The target is the FAD assembly factor SdhE from Hyphomicrobiales: MNDALIIRKKQLLYRANHRGIKEMDIIIGGYADAFIMDMPVDVLDEFEKIMSELDRDLLTWFVGEVEVPAHIKSPLFDTILQHTIDRQKNK

The starting nanobody, numbered sequentially along its chain: QLQLVESGGGLVQAGGSMRLSCAASRNIDHLIVGWHRQAPGKQRELVAKILLDATFYADSVKGRFTISRDNTKNTVYLQMNSLKVEDTAVYYCAALDLRELQEYWGQGTQVTVSS

The predicted pose of the binder on its target:
């Protein structure tokens, strides 16, 4: 992994964990904590796109109040919330 | 530990209104709180949920039910209007604590809608 990519991942990890809504720290930051260092560049690009949205918008999409817009809707988006839920171990 | 205490259930005539309350034993800011229901012979289904001020409603209750919260009372409400016989069910409050990654359930409260 080259130095520029490592720097980018560290910057995104910081942003994922320093959000305006604490619950987005838990959801977005928790996913980044677990996976960001292992993301290939194409996944990292998609993750950056998702996490760059406003926390209020992310909140409404994760809860389901507003349908996820087409440019955000993805298997990755679905997986981010599911990771938080699955950390309970017992459904 | 989080305790959830439901109240407000009972018997109501079709077209009537009822409000359910779910009192939490502590602060609800980091909780996804939802109401689920189970009618006789049916699977339990999500009715509504709330996180902060964002809400979700099942299609069968949109426009009739409103979920809300009062952080000063650590309480989540389900206001049920225009009740139908098919709304008859045991209603359960459930919370997912995002910090502890723990799910908690109340004991349920019966809602019966008579024609």
């Amino acid at each position: 992994m080259n130095d520029a990519l490592i720097i980018r991942k560290k910057q995104l990890l910081y942003r994922a964990n320093h959000r305006g809504i604490k619950e987005m720290d838990i959801i977005i930051g928790g996913y980044a904590d677990a996976f960001i260092m292992d993301m290939p560049v194409d996944v990292l690009d998609e993750f950056e796109k998702i996490m760059s949205e406003l926390d209020r918008d992310l909140l409404t999409w994760f809860v389901g109040e507003v349908e996820v817009p087409a440019h955000i809707k993805s298997p990755l988006f679905d997986t981010i919330l599911q990771h938080t839920i699955d950390r309970q171990k017992n459904k | 530990q989080l305790q959830l205490v439901e109240s407000g259930g009972g018997l109501v005539q079709a077209g009537g209104s009822m409000r359910l309350s779910c009192a939490a034993s502590r602060n609800i800011d980091h909780l996804i709180v939802g109401w689920h229901r189970q009618a006789p012979g049916k699977q339990r289904e999500l009715v509504a949920k709330i996180l902060l001020d964002a809400t979700f409603y099942a299609d069968s209750v949109k426009g009739r039910f409103t979920i809300s919260r009062d952080n000063t009372k650590n309480t989540v409400y389900l206001q049920m209007n225009s009740l139908k016989v098919e709304d008859t069910a045991v209603y359960y409050c459930a919370a997912l604590d995002l910090r502890e990654l723990q799910e908690y359930w109340g004991q349920g409260t019966q809602v019966t809608v008579s024609s």

Every structure and binding outcome here is predicted by computation rather than measured.

Problem: What does L31S+L96F+E103Q, spanning CDR1 and CDR3, do to the starting nanobody?

Solution: It ranks far better and becomes the baseline. Where L96 meets only the target's Q88, F96 also reaches T84 and I85 on the neighboring helix. Binder position 31 makes no lasting contact either way, and 103 still only grazes target Q88. Elsewhere, the binder's T55 gains hydrogen bonds to target E65. The ring's wider coverage is a plausible cause, though the mutations are not tested separately.

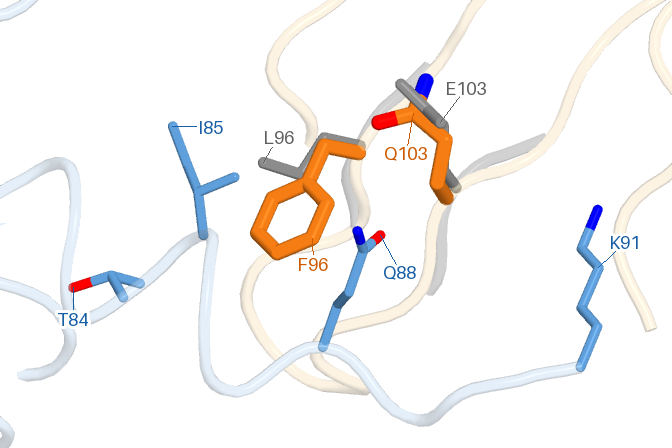
L96F and E103Q beside target T84, I85 and Q88, with old side chains gray, new ones orange and target residues blue. Throughout, dashed lines are the polar contacts of just the one model drawn; the text goes by what most predictions agree on, which may be fewer bonds.

Problem: Does T55S, removing a methyl group in CDR2, matter?

Solution: The mutant ranks about the same, so the baseline stands. Serine loses threonine's side-chain hydrogen bond to target E65 but keeps the backbone one, suggesting that the side-chain bond adds little.

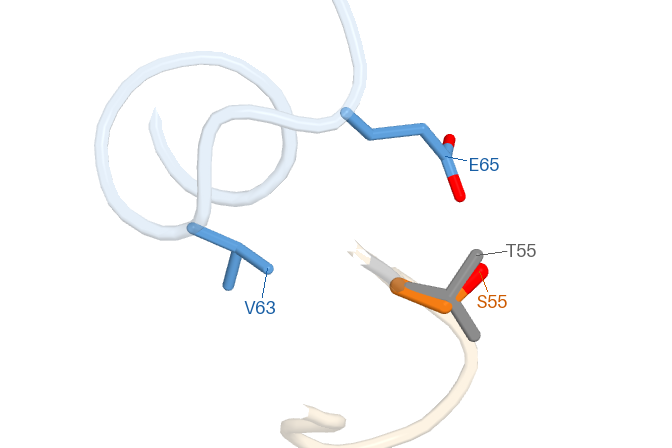
T55S beside target V63 and E65.

Problem: What comes of placing a ring in CDR3 with L101F?

Solution: It is predicted to boost binding and joins the baseline. Like leucine, F101 rests against target R87 and shares a backbone hydrogen bond with K89, but it also reaches target I26 and T84. The larger nonpolar side chain probably fills the space between these helical residues more fully.

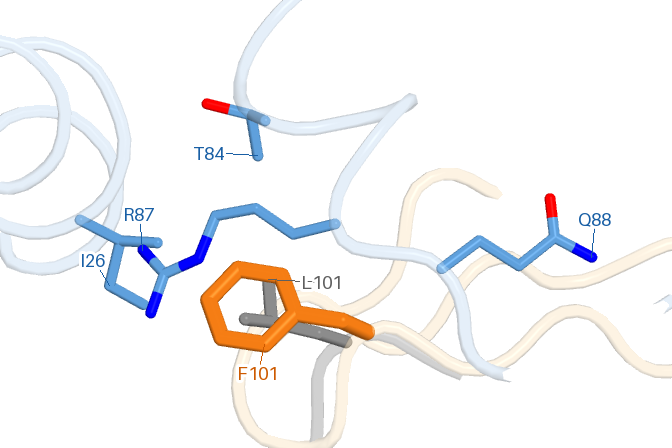
L101F among target I26, T84, R87 and Q88.

Problem: How does a small polar residue, F101S, fare there?

Solution: It ranks worse, and F101 stays. Serine hydrogen-bonds to the target's R87 and T84 backbone and touches Q88, but loses I26 and the backbone bond to K89. The new polar contacts apparently cannot replace the ring's packing.

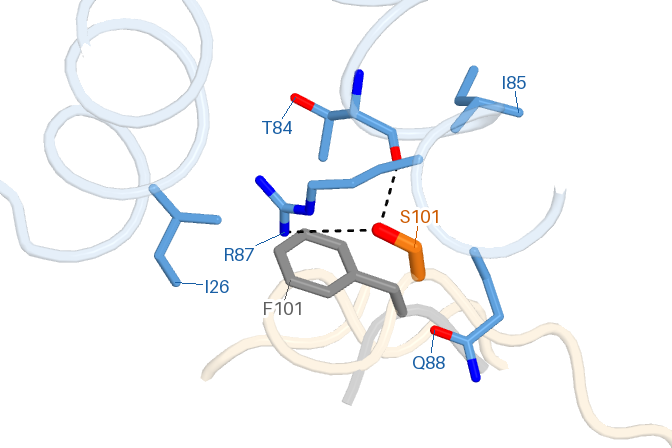
F101S among target I26, T84, R87 and Q88.

Problem: What happens with H30N+L51I+A54V, across CDR1 and CDR2?

Solution: By the model, this mutant is far less likely to bind. In the baseline, H30 touches target K22 and hydrogen-bonds to E23, while the binder's L51 and A54 lie against target L59 and V63. Side chains that branch near the backbone might crowd that helix, but the mutant cannot be placed reliably, so the cause is uncertain.

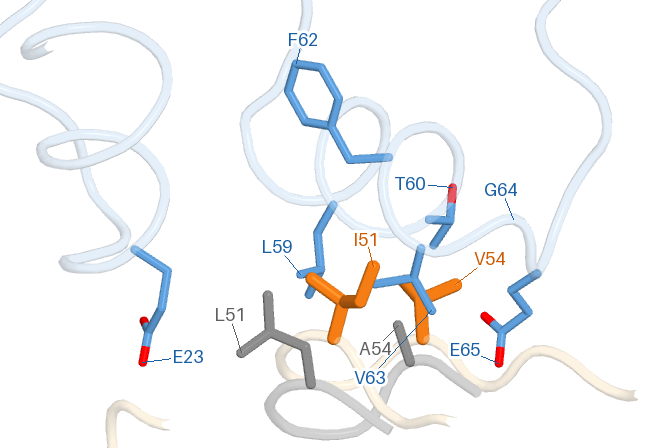
L51I and A54V overlaid on the baseline pose, near target E23, L59 and V63.

Problem: Does a positive charge in CDR2, T55R, change anything?

Solution: The ranking hardly moves, and the baseline is kept. Arginine forms no salt bridge with target E65 and retains only the backbone hydrogen bond, as serine does. This position seems to work mainly through its main chain.

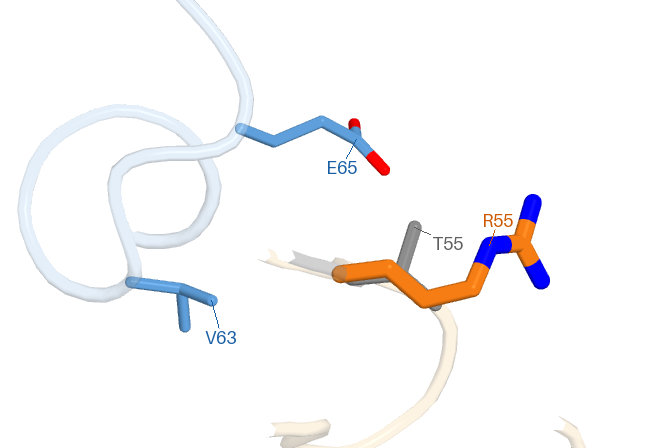
T55R beside target V63 and E65.

Problem: What about a negative charge in CDR3, F101D?

Solution: It is expected to hurt greatly. Aspartate forms salt bridges with the target's R87 and K91, yet gives up I26, T84 and the backbone bond to K89. Charged groups are costly to strip of water, which may be why these pairings do not make up for the lost ring.

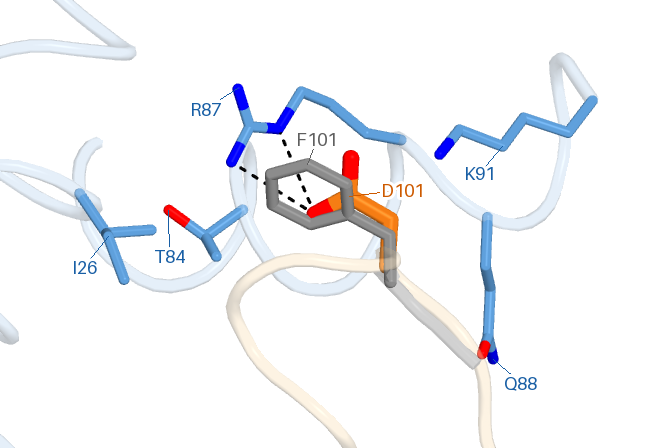
F101D among target I26, T84, R87 and K91.

Problem: How does T55S+D97T+Q102R, in CDR2 and CDR3, compare?

Solution: It is expected to be a stronger binder and becomes the baseline. Q102 only brushes target K89, whereas R102 lies against K89 and N90. Along that same loop, the binder's F101 adds packing with target K89, and its Q103 gains a backbone hydrogen bond to target N90. S55 keeps its backbone bond to target E65, and position 97 has no stable contact before or after. A closer fit to the loop may explain the gain, but no single mutation can claim it.

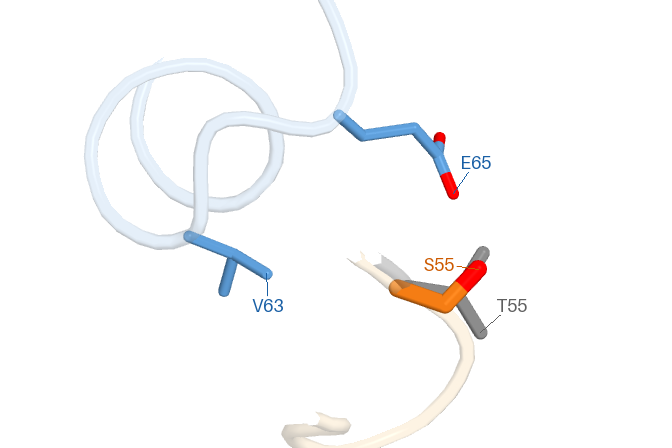
T55S with target V63 and E65.

Problem: Where does F56L+F96H+F101Y, replacing three phenylalanines, land?

Solution: It ranks far worse. In CDR2, L56 keeps target G64 but loses V63. In CDR3, H96 hydrogen-bonds to target Q88 but loses T84, while Y101 loses target I26 and shifts its backbone bond from K89 to Q88. Packing thins at each site, so the blame may be shared.

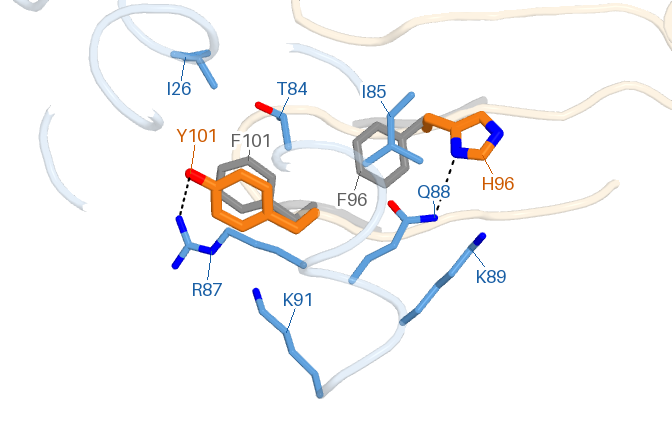
F101Y and F96H among target I26, T84, I85, Q88 and K89.

Problem: What is the effect of K49W+F101Q+R102Q?

Solution: It is predicted to diminish binding sharply, and no dependable complex emerges. The mutations put a bulky ring where CDR2's K49 touches target V63, remove the ring that reaches target I26, and restore glutamine beside target K89. Losing F101 is a reasonable suspect, given the serine and aspartate results.

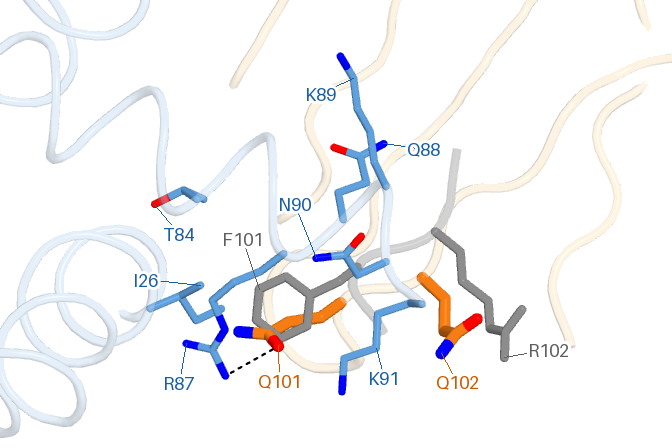
F101Q and R102Q near target I26, R87, K89 and N90.

Problem: What does H30Y+L51Y+R102S do, with a mutation in each CDR?

Solution: A much weaker binder is expected. The baseline's H30 and L51 both meet target E23, and its R102 lies along target K89 and N90. Two tyrosines may be too bulky around E23, although the mutant's placement is too uncertain to show this.

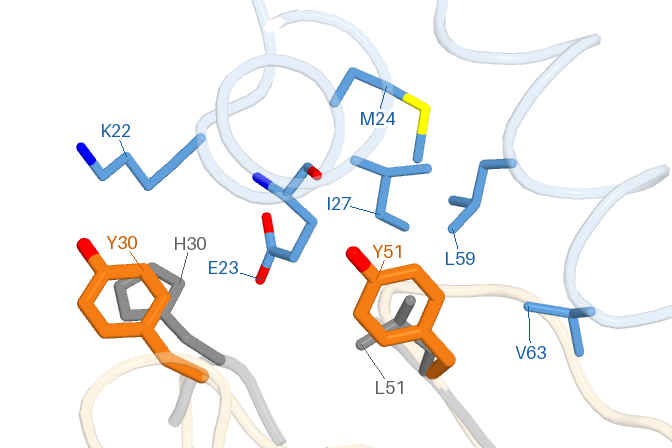
L51Y and H30Y overlaid on the baseline pose, near target K22, E23, L59 and V63.

Problem: How does D53L+F56Y+L98V rank?

Solution: Far worse, with no trustworthy bound arrangement. Leucine cannot reproduce D53's salt bridge to target R56. Tyrosine adds a hydroxyl to the ring lying on target V63 and G64, and valine shortens the CDR3 side chain that meets target E23 and I26. Any of these could contribute.

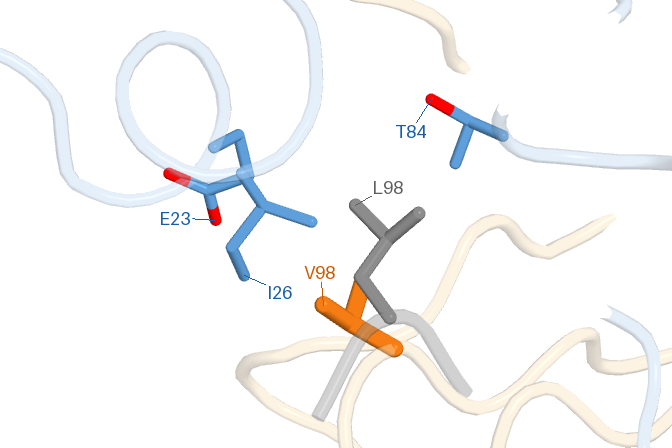
L98V overlaid on the baseline pose, near target E23, I26 and T84.

Problem: What follows from F96M, exchanging one nonpolar CDR3 residue for another?

Solution: The model finds binding far less likely and settles on no clear pose. F96 covers the target's T84, I85 and Q88, and flexible methionine apparently cannot stand in for its flat, rigid ring. Since leucine also covers less here, shape seems to matter beyond hydrophobicity.

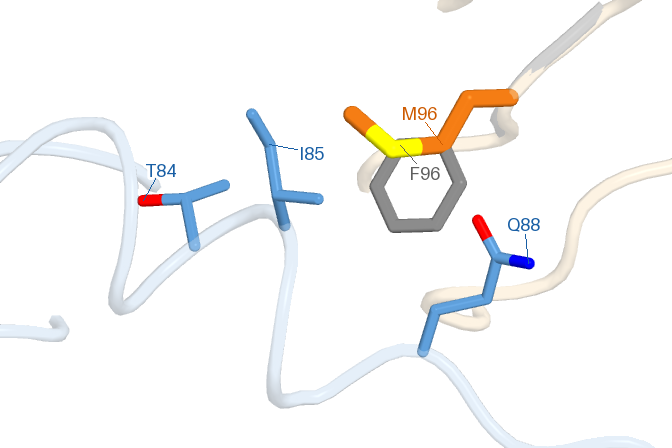
F96M beside target T84, I85 and Q88.

Problem: And L51T alone, in CDR2?

Solution: This mutation is expected to hurt badly. Leucine spans target E23, L59 and V63, linking separate helical stretches. Threonine is shorter and more polar, so it probably leaves that surface poorly covered, though there is no reliable pose to inspect.

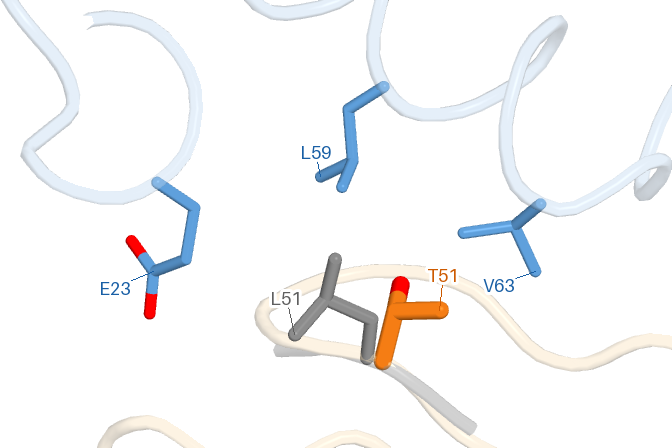
L51T overlaid on the baseline pose, near target E23, L59 and V63.

Problem: What does F56I+E100I+F101N bring?

Solution: It ranks far worse, and its position on the target is unresolved. The binder's E100 only skims target K89, so the likelier causes are the lost rings: F56 from target V63 and G64, and F101 from target I26, T84 and R87.

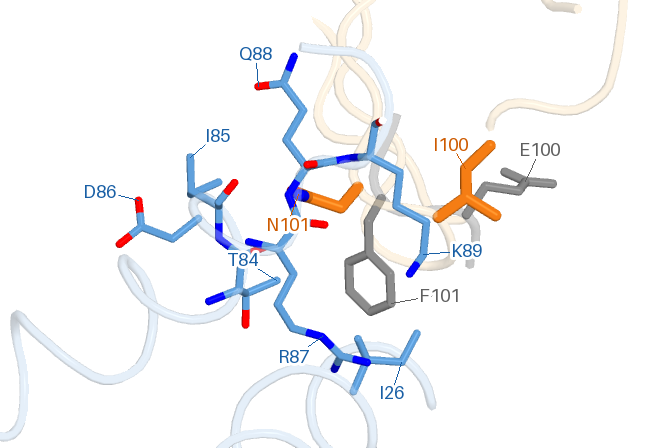
F101N and E100I overlaid on the baseline pose, near target I26, T84, R87 and K89.

Problem: How does the nanobody respond to L52H+F56R+R102Y?

Solution: Predicted binding falls steeply, leaving no credible complex. Polar or charged groups replace L52, which touches target E23 and L59, and F56, which covers target V63. That may suit this largely nonpolar patch poorly, but the effect cannot be separated from the change beside target K89 and N90.

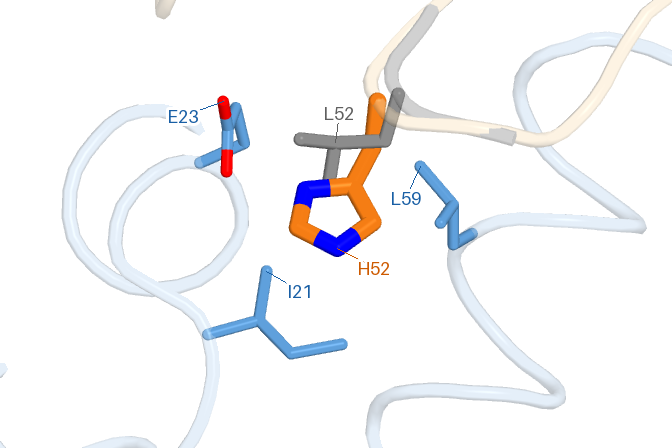
L52H beside target I21, E23 and L59.

Problem: What if R102E reverses a charge in CDR3?

Solution: The mutant ranks about level with the baseline, which keeps R102. Glutamate still lies against target N90 but no longer against K89. Neither the positive charge nor that K89 contact therefore seems essential.

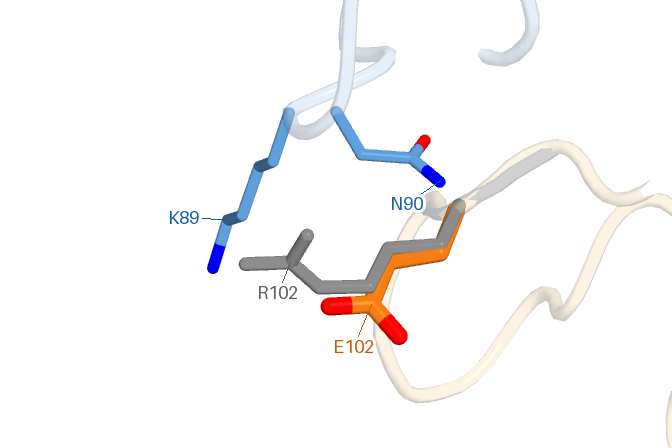
R102E beside target K89 and N90.

Problem: How does an acid fare one position along, in Q103D?

Solution: It is expected to make a far weaker binder. Q103 rests on target Q88 and forms a backbone hydrogen bond to N90. Shorter, charged aspartate may disturb that fit, but without a dependable pose the contacts cannot explain the size of the drop.

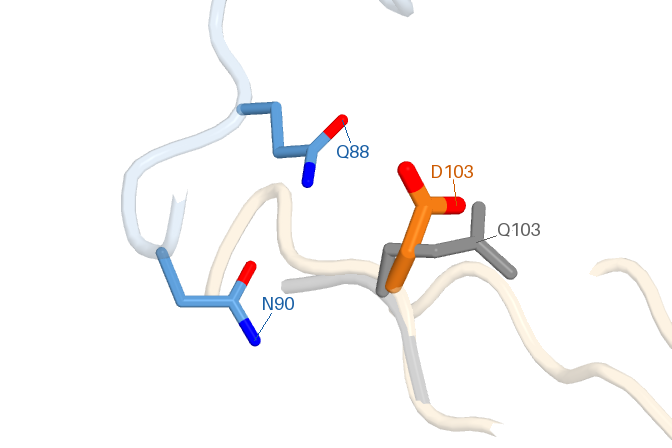
Q103D overlaid on the baseline pose, near target Q88 and N90.

Problem: What results from L52H+S55G+F101H?

Solution: By the model, binding is much less likely. H52 adds contact with target I21 and a hydrogen bond to E23, and G55 keeps the backbone bond to target E65. However, H101 loses target I26, R87 and K89, and the binder's A54 and F56 both leave target V63. Lost packing again appears to outweigh new polar contact.

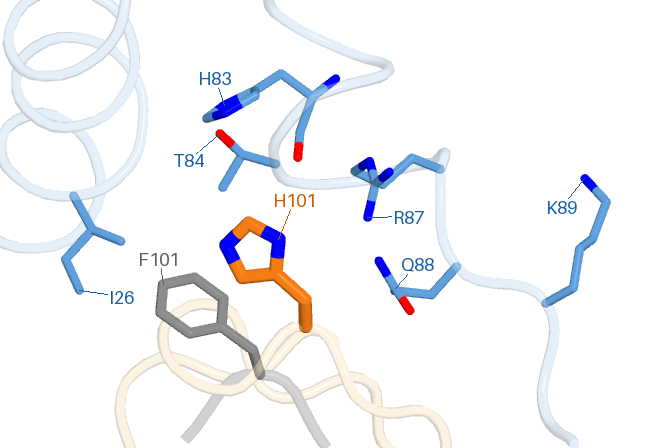
F101H among target I26, T84, R87, Q88 and K89.

The best design of the series carries L31S+T55S+L96F+D97T+L101F+Q102R+E103Q, ranks far better than the start and has a confidently predicted interface: QLQLVESGGGLVQAGGSMRLSCAASRNIDHSIVGWHRQAPGKQRELVAKILLDASFYADSVKGRFTISRDNTKNTVYLQMNSLKVEDTAVYYCAAFTLREFRQYWGQGTQVTVSS

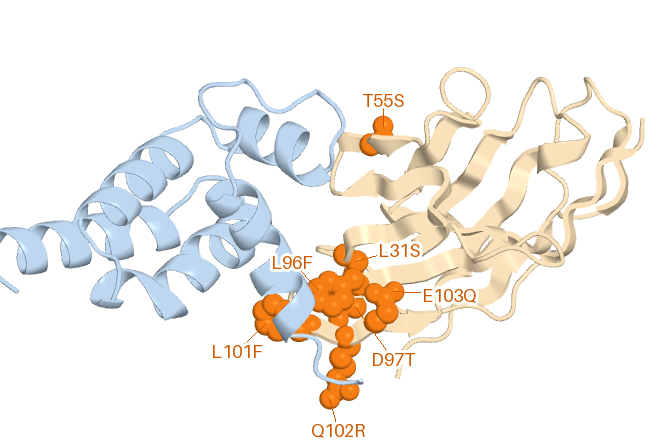
The final complex, with the target pale blue, the binder pale orange and side chains that differ from the start as orange spheres.

Against SdhE, the predictions favor phenylalanines in CDR3: F96 over target T84, I85 and Q88, and F101 between target I26, T84 and R87. In CDR2 they favor leucine at 51, across target E23, L59 and V63. They also prefer glutamine to aspartate at 103, where CDR3 follows the target's Q88 to N90 loop through backbone hydrogen bonds. Single mutations support each of these preferences.

Other contacts are tested only in combination, so the case for keeping them is less certain. These are H30's hydrogen bond to target E23, D53's salt bridge to target R56, nonpolar L52, A54 and F56 around target L59 and V63, and L98 against target I26. Binder position 55 accepts threonine, serine or arginine, and 102 accepts either charge.

The predictions argue against shortening the leucine at 51 to a polar residue, swapping the ring at 96 for a flexible chain, or trading the ring at 101 for hydrogen bonds or salt bridges. They favor well-fitted nonpolar packing on the target's helices, with polar contacts added around it.